A nanobody against molybdopterin-guanine dinucleotide biosynthesis protein A

Target sequence: MKHLIVKIKSVTVPELYKISILFDDGKKQTIDLESILFGPLYGPLKDAKLFKQVQVDPEVTTVVWPNGADFDPATLYNWSKYESELKERASKWL

Starting nanobody sequence: QVQLQESGGGLVQAGGSLRLSCAASGNIEIIFMMGWYRQAPGKEREFVAAIFRSGRTVYADSVKGRFTISRDNAKNTVYLQMNSLKPEDTAVYYCASNGGIYWGQGTQVTVSS

Here is the predicted structure of the unmutated complex.
């Protein structure tokens, strides 16, 4: 299976820990990131001020937060396929 | 399912170098970043380095300038080049993806003085 190549054109934050993304093929998707915000890179994103500062980096065409955290556009594009597994495994962080 | 396989650990004298590898297989499209963590005896697991699919890298302060993480996208493999090793770098090194959602089995690195 080939890795899907998509680019993110824009991002907004409709609710805390959710991002709404427009992809370069016109697809729009809202993604709930709350369950995976843990560890030294993604855990700081639980701070509402930091989370809301997400932007599209025009050079790599993906979402980036000020602390350098980012996500792969293809994973976000297919989030519904992966969400249950990601949430289940993330729940083991205690 | 994602499987992570580490290799490259071993015994090395202080000041020496090692290169760790982590090959990912299975449903690799779910992976949005890969990285290395380590756990020394009697201590909590700590972050070492990460690389995103974008190519961005992040390092723990204790390893900056000595360790370099890199990736071969065609092989779905990340590498950790560890230079100027110190006895305090002795630990089991774990490959992890997505900030710790998937884990490898660990590879021992022992730095003798």
């Amino acid at each position: 299976m080939k890795h899907l190549i998509v680019k993110i054109k824009s991002v907004t934050v409709p609710e805390l820990y959710k991002i709404s993304i427009l992809f370069d093929d016109g697809k729009k998707q809202t993604i709930d990131l709350e369950s995976i915000l843990f560890g030294p890179l993604y855990g700081p994103l639980k701070d509402a001020k930091l989370f809301k500062q997400v932007q599209v980096d025009p050079e790599v065409t993906t979402v980036v937060w000020p602390n350098g955290a980012d996500f792969d556009p293809a994973t976000l594009y297919n989030w519904s396929k992966y969400e249950s597994e990601l949430k289940e495994r993330a729940s083991k962080w205690l | 399912q994602v499987q992570l396989q580490e290799s490259g650990g071993g015994l090395v004298q202080a000041g020496g170098s090692l290169r760790l590898s982590c090959a990912a297989s299975g449903n690799i499209e779910i992976i949005f970043m890969m990285g290395w963590y380590r756990q020394a005896p009697g201590k909590e697991r700590e972050f070492v380095a990460a690389i995103f699919r974008s190519g961005r890298t992040v390092y723990a302060d204790s390893v900056k300038g000595r360790f370099t993480i890199s990736r071969d996208n065609a092989k779905n493999t990340v590498y950790l080049q560890m230079n100027s090793l110190k006895p305090e770098d002795t630990a089991v090194y774990y490959c992890a993806s997505n900030g710790g959602i998937y884990w490898g089995q660990g590879t021992q690195v022992t730095v003798s003085s």

The target was molybdopterin-guanine dinucleotide biosynthesis protein A, or possibly one domain of it, from an unclassified member of the Bacteroidota. The site comprised target Phe38 to Tyr42, a loop bearing Asp70, Phe71 and Asp72, and a helical face running from Tyr82 to Trp93. The nanobody met it with all three complementarity-determining regions (CDRs) and several framework residues.

All structures and binding effects described here came from computation rather than experiment. Each mutant was compared with its parent, the best design up to that point. Residues are numbered sequentially along each chain, not by an antibody scheme.

1. F32V with Y102M was predicted to be strongly deleterious. In the parent, Phe32 of CDR1 lay against target Tyr42, Phe71, Asp72 and Thr75, while Tyr102 of CDR3 hydrogen-bonded to target Glu85. Valine offers less surface than a ring and methionine lacks the hydroxyl, so either loss may have mattered. The mutant could not be placed reliably on the target.

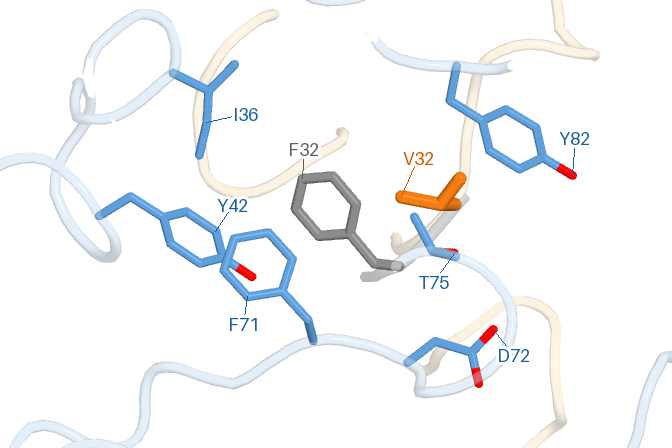
F32V is shown near target Tyr42, Phe71 and Thr75, with the old side chain gray, the new one orange and target residues blue. Only one of the repeated predictions is pictured each time, with dashes for its possible hydrogen bonds; the description keeps to bonds found in a majority of the models.

2. E29F, I30V and I101E together ranked far worse, and no convincing complex emerged. Binder Glu29 had hydrogen-bonded to target Tyr82, with binder Ile30 packed alongside. Ile101 of CDR3 had touched target Phe38, Leu86 and Arg89, a partly nonpolar setting in which a carboxylate may have been costly.

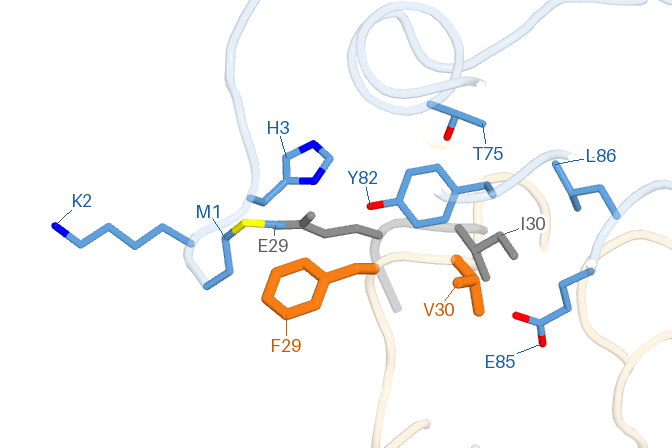
E29F and I30V are shown with target Thr75, Tyr82 and Leu86.

3. With E29Y, I30V and I101E, predicted affinity was much lower. The binding mode was again uncertain. Tyrosine restored a hydrogen-bonding group at binder position 29 without rescuing the combination, leaving both the ring and the shared mutations as possible causes.

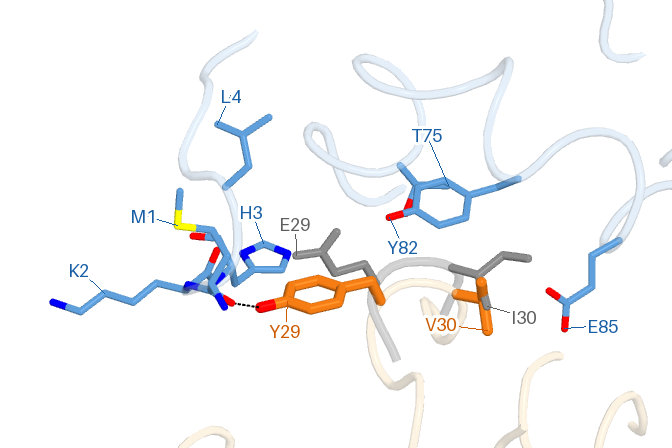
E29Y and I30V are shown with target His3, Thr75 and Tyr82.

4. F52W with S54K was computed to be highly unfavorable. In CDR2, Phe52 had rested on target Leu41, Ala69 and Asp70, and Ser54 had hydrogen-bonded to that aspartate. Lysine might have paired with the acid, but no dependable complex was modelled, perhaps because the larger side chains crowded the loop.

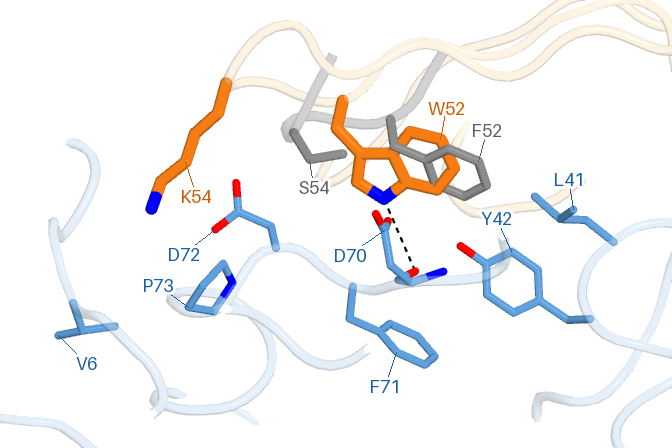
F52W and S54K are shown with target Leu41, Tyr42 and Asp70.

5. Computed binding went up with I30V, V58T and G99D. Binder Val30 retained target Tyr82 and Leu86, and binder Thr58 retained target Leu41. Where glycine had made almost no contact, Asp99 of CDR3 lay along target Gly39 to Tyr42 and hydrogen-bonded to the backbone of Leu41 and Tyr42. Backbone amides are natural partners for a carboxylate, although its contribution was not isolated. This mutant became the parent.

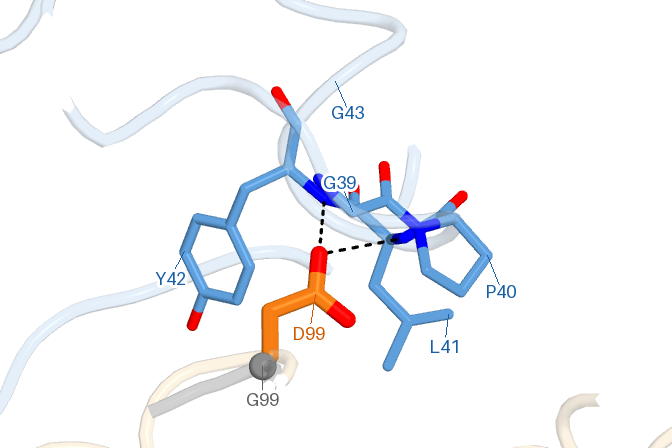
G99D is shown with target Gly39, Pro40, Leu41 and Tyr42.

6. The combination of R53Y, R56Q and D99Y ranked far worse. Binder Tyr53 gave up a salt bridge to target Asp72 but reached Thr62 and Pro73. Binder Gln56 lost the hydrogen bond to target Gly68, and binder Tyr99 kept the bond to target Leu41 but not to Tyr42. The polar losses or the added bulk in CDR3 could have been responsible.

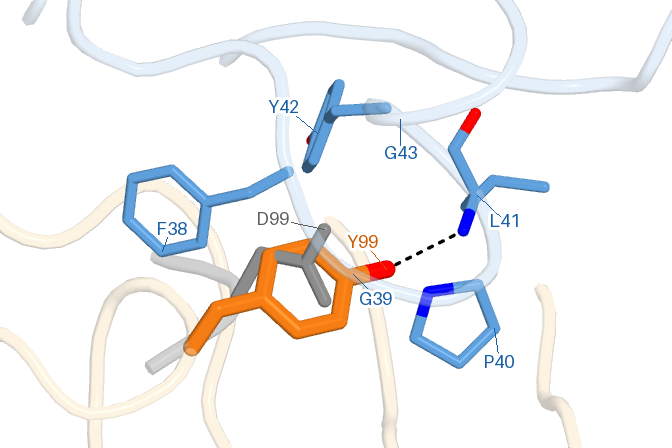
D99Y is shown with target Phe38, Leu41 and Tyr42.

7. V30A, F52Y and D99G were jointly predicted to be very deleterious. Binder Ala30 no longer reached target Leu86, and binder Gly99 gave up the aspartate's hydrogen bonds. Binder Tyr52 touched only target Asp70, whereas phenylalanine had also covered Leu41, Tyr42, Gly68 and Ala69. Contact thinned in all three CDRs, so no single cause could be assigned.

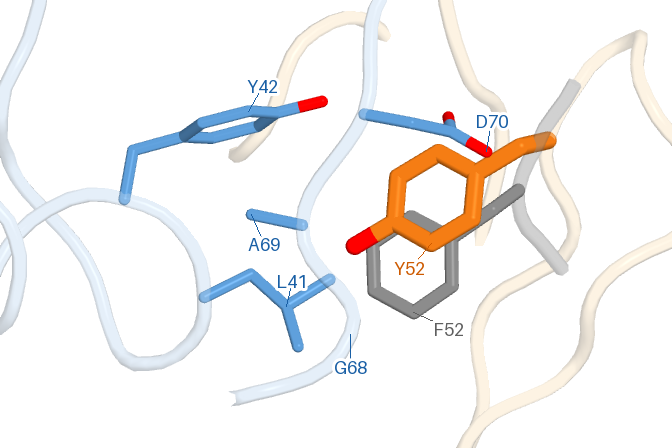
F52Y is shown with target Leu41, Tyr42 and Asp70.

8. Computed binding went down sharply with F32V, F52Y and S54N, and the mutant had no well-defined position on the target. The mutations altered both binder phenylalanines adjoining target Tyr42, as well as the serine bonded to target Asp70. Disruption of this aromatic cluster was a plausible cause.

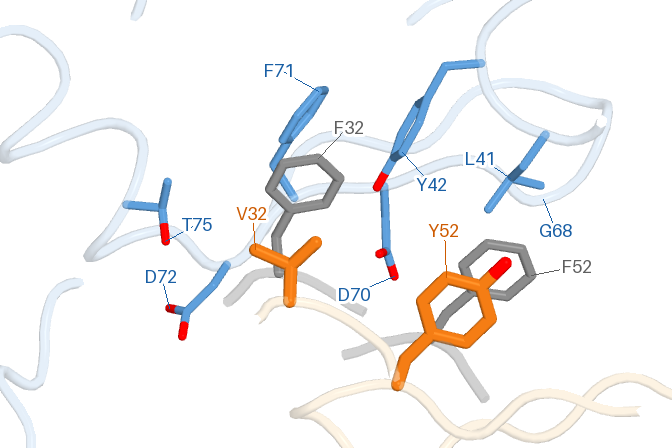
F32V and F52Y are shown with target Tyr42, Asp70 and Phe71.

9. For V30A with N98S, predicted affinity was lower. Binder Ala30 kept target Tyr82 but lost Leu86, and nearby binder Phe32 lost target Asp72 and Thr75. Asn98 of CDR3 had only grazed the target, and serine made no lasting contact. Looser CDR1 packing was the simplest explanation, though an effect on the shape of CDR3 remained possible.

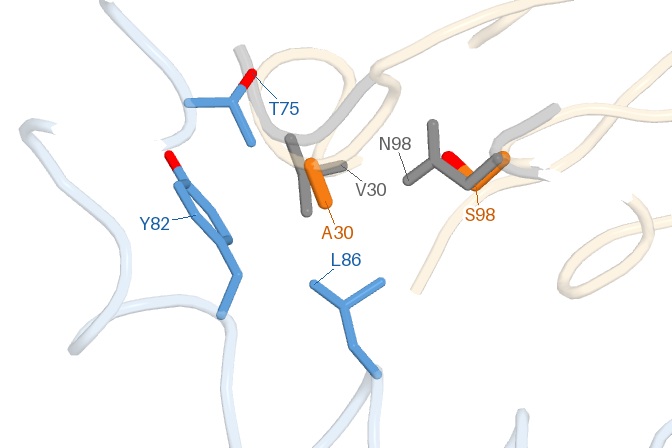
V30A and N98S are shown with target Thr75, Tyr82 and Leu86.

10. F32W, F52P and R53Q together were computed to be strongly unfavorable. Binder Trp32 reached target Ile36, Trp79 and Leu86 but left Asp72 and Thr75. In CDR2, Pro52 retained only target Asp70, and Gln53 only target Asp72. Target Leu41 lost its contacts with binder positions 47, 52 and 58, suggesting a wider disturbance that the indole's new contacts could not offset.

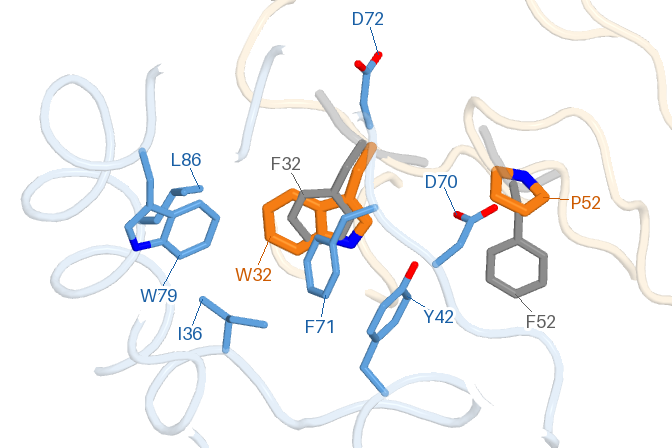
F32W and F52P are shown with target Ile36, Tyr42, Asp70 and Trp79.

11. The mutant carrying N27I, M33W and I101Q ranked far worse. In the parent, binder Asn27 touched target Tyr82, binder Met33 touched target Tyr42, and binder Ile101 lay among target Ile36, Phe38 and Leu86. A tryptophan may have crowded target Tyr42, but without a trustworthy model of the complex the cause stayed open.

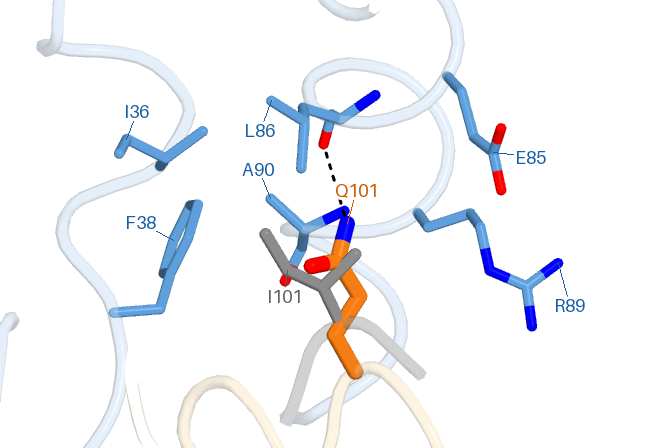
I101Q is shown with target Ile36, Phe38, Leu86 and Arg89.

12. D99I alone was predicted to be severely deleterious, and it yielded no reliable complex. An isoleucine side chain cannot accept hydrogen bonds from the backbone of target Leu41 and Tyr42. Since the starting design had docked with glycine here, branched nonpolar bulk against that backbone probably added to the penalty.

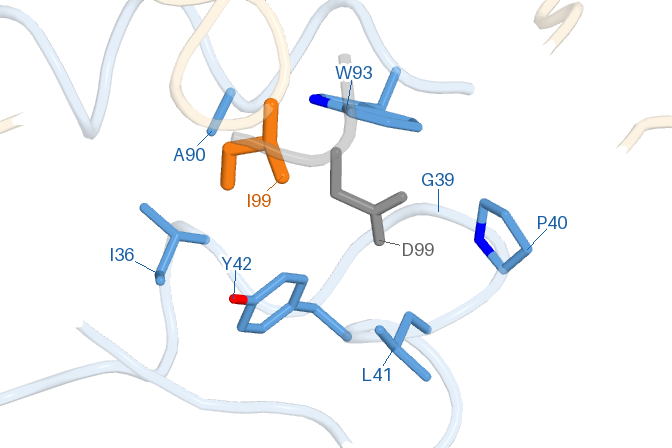
D99I is shown with target Gly39, Pro40, Leu41 and Tyr42.

13. R53Q alone was predicted to be beneficial. Binder Gln53 preserved the main-chain hydrogen bond to target Asp70 and the packing against Phe71 and Asp72, while giving up the salt bridge. No new contact explained the gain, though an ion pair does not always repay the cost of removing water from its charges. The mutation was carried forward.

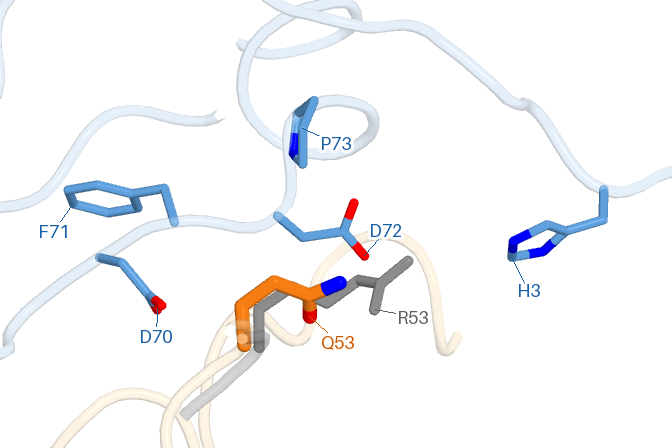
R53Q is shown with target Asp70, Phe71 and Asp72.

14. Predicted affinity was higher with E29D, M33E and R56W. The shorter binder Asp29 left target Asn78 and Tyr82 for His3 and Leu4, hydrogen-bonding to the Leu4 backbone, while its own main chain gained a bond to that of target Thr75. Binder Glu33 touched target Leu41 as well as Tyr42. Binder Trp56 exchanged a salt bridge to target Asp57 for packing against Asn67 and Gly68. Their separate contributions were unknown, and all three passed into the new parent.

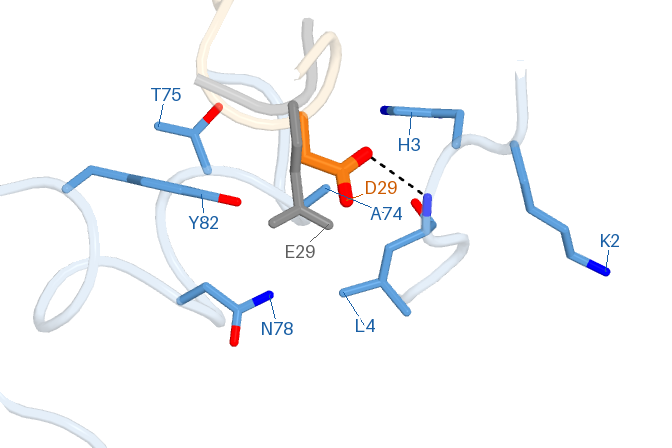
E29D is shown with target His3, Leu4, Thr75 and Tyr82.

15. Q53Y with D99G was computed to be favorable. Binder Tyr53 extended onto target Thr62 and Pro73 while keeping its main-chain bond to Asp70. Binder Gly99 surrendered the hydrogen bonds to target Gly39, Leu41 and Tyr42, which were evidently dispensable in this background. The ring's broader packing may have compensated, implying that tyrosine was not the main liability in mutant 6. Both mutations were retained.

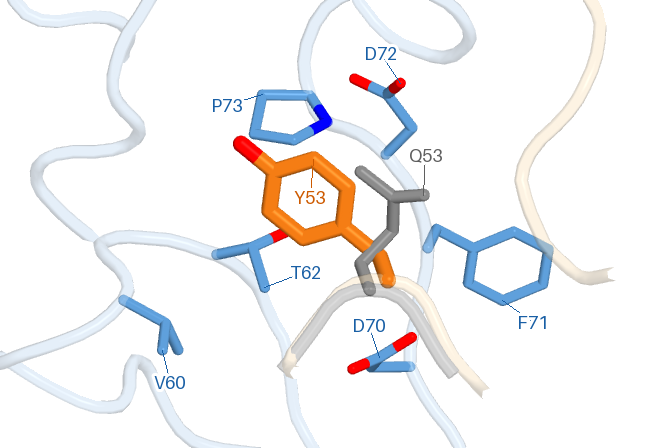
Q53Y is shown with target Thr62, Phe71, Asp72 and Pro73.

16. Computed binding went down steeply with A50M and T58M. Both binder methionines contacted target Leu41, which lost its contact with binder Glu33. Two long side chains may have overfilled the space around that leucine, although the modest contact changes did not explain so large an effect.

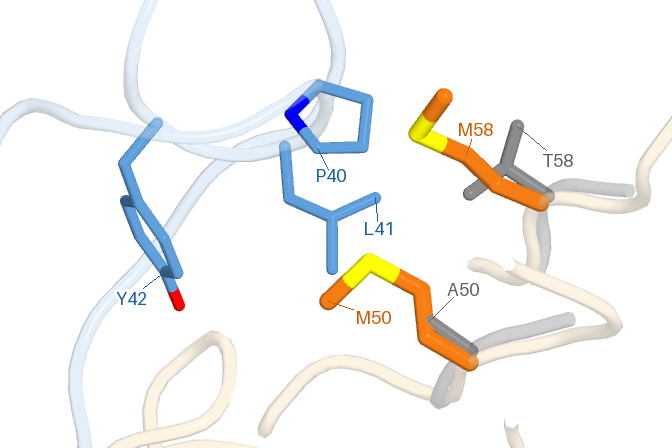
A50M and T58M are shown with target Pro40, Leu41 and Tyr42.

17. F32V by itself ranked far worse. Binder Val32 still touched target Phe71 and Thr75 but no longer Tyr42 or Asp72, and new hydrogen bonds from neighboring CDR1 residues did not make up the deficit. The ring appeared necessary to span this surface, and its loss could also have accounted for mutants 1 and 8.

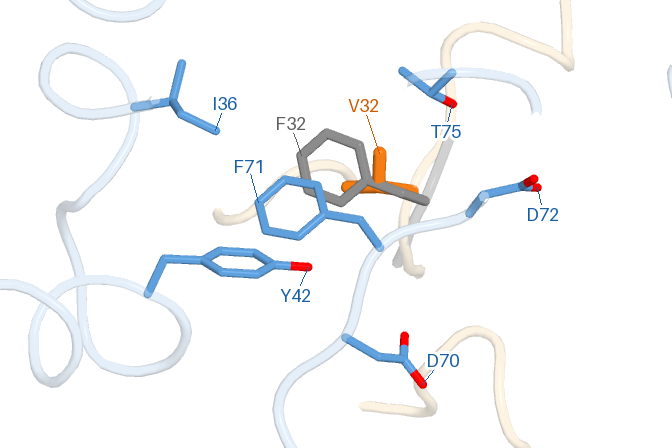
F32V is shown with target Tyr42, Phe71, Asp72 and Thr75.

18. W56R with I101S was predicted to be about neutral, and the parent was kept. Binder Arg56 touched target Gly68 as tryptophan had. Binder Ser101 lost target Ile36, Phe38, Leu86 and Ala90 but made a main-chain hydrogen bond to Arg89. Either the isoleucine's packing mattered less than its extent suggested, or compensating changes masked its loss.

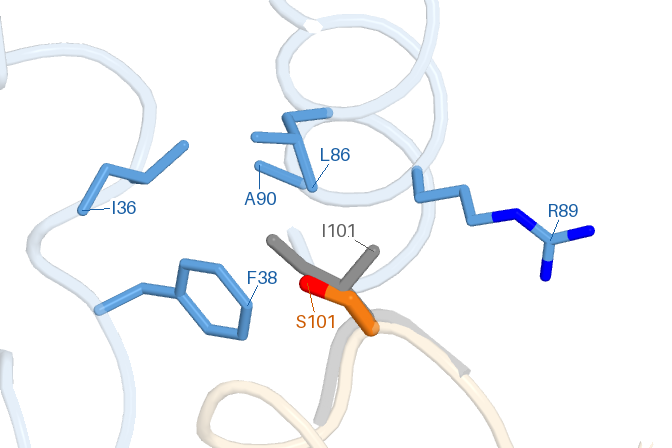
I101S is shown with target Phe38, Leu86 and Arg89.

Mutant 15 was the best design overall, with a confidently modelled interface and a predicted affinity far higher than that of the starting nanobody. Its net mutations were E29D, I30V, M33E, R53Y, R56W and V58T, position 99 having returned to glycine.

Final nanobody sequence: QVQLQESGGGLVQAGGSLRLSCAASGNIDVIFEMGWYRQAPGKEREFVAAIFYSGWTTYADSVKGRFTISRDNAKNTVYLQMNSLKPEDTAVYYCASNGGIYWGQGTQVTVSS

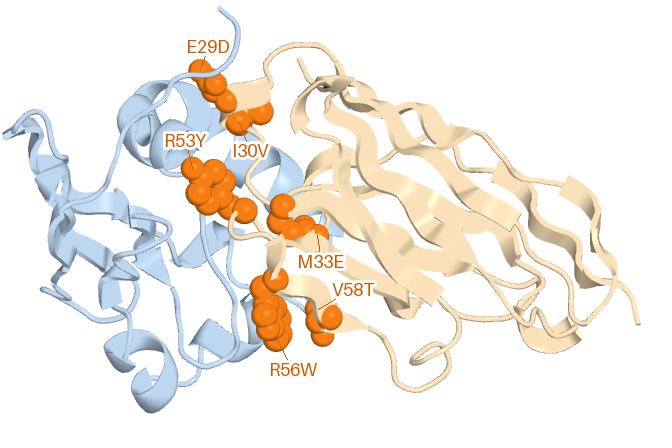
The final complex is shown with the target pale blue, the binder pale orange and the side chains that differ from the start as orange spheres.

The predictions favored an aromatic center, with binder Phe32 spanning target Tyr42 and Phe71, and binder Phe52 covering target Leu41 and Tyr42. The evidence was firmest for Phe32, since Phe52 was never mutated alone. At binder position 53 they preferred an uncharged residue, glutamine or tyrosine, despite the nearby target Asp72. Target Asp70 was held by the main chain of that position and by binder Ser54.

Around this center, the favored binder had a short acid at 29 to meet the target backbone, valine at 30 to reach target Leu86, glutamate at 33, and small residues at 50 and 58. Position 99 accommodated glycine or aspartate, while 56 and 101 tolerated a joint change to arginine and serine. The predictions argued most directly against valine at 32 and isoleucine at 99. From combined mutations only, they also disfavored rings at 29, 33 or 99, alanine at 30, replacement of Phe52, glutamate at 101, and paired methionines beside target Leu41.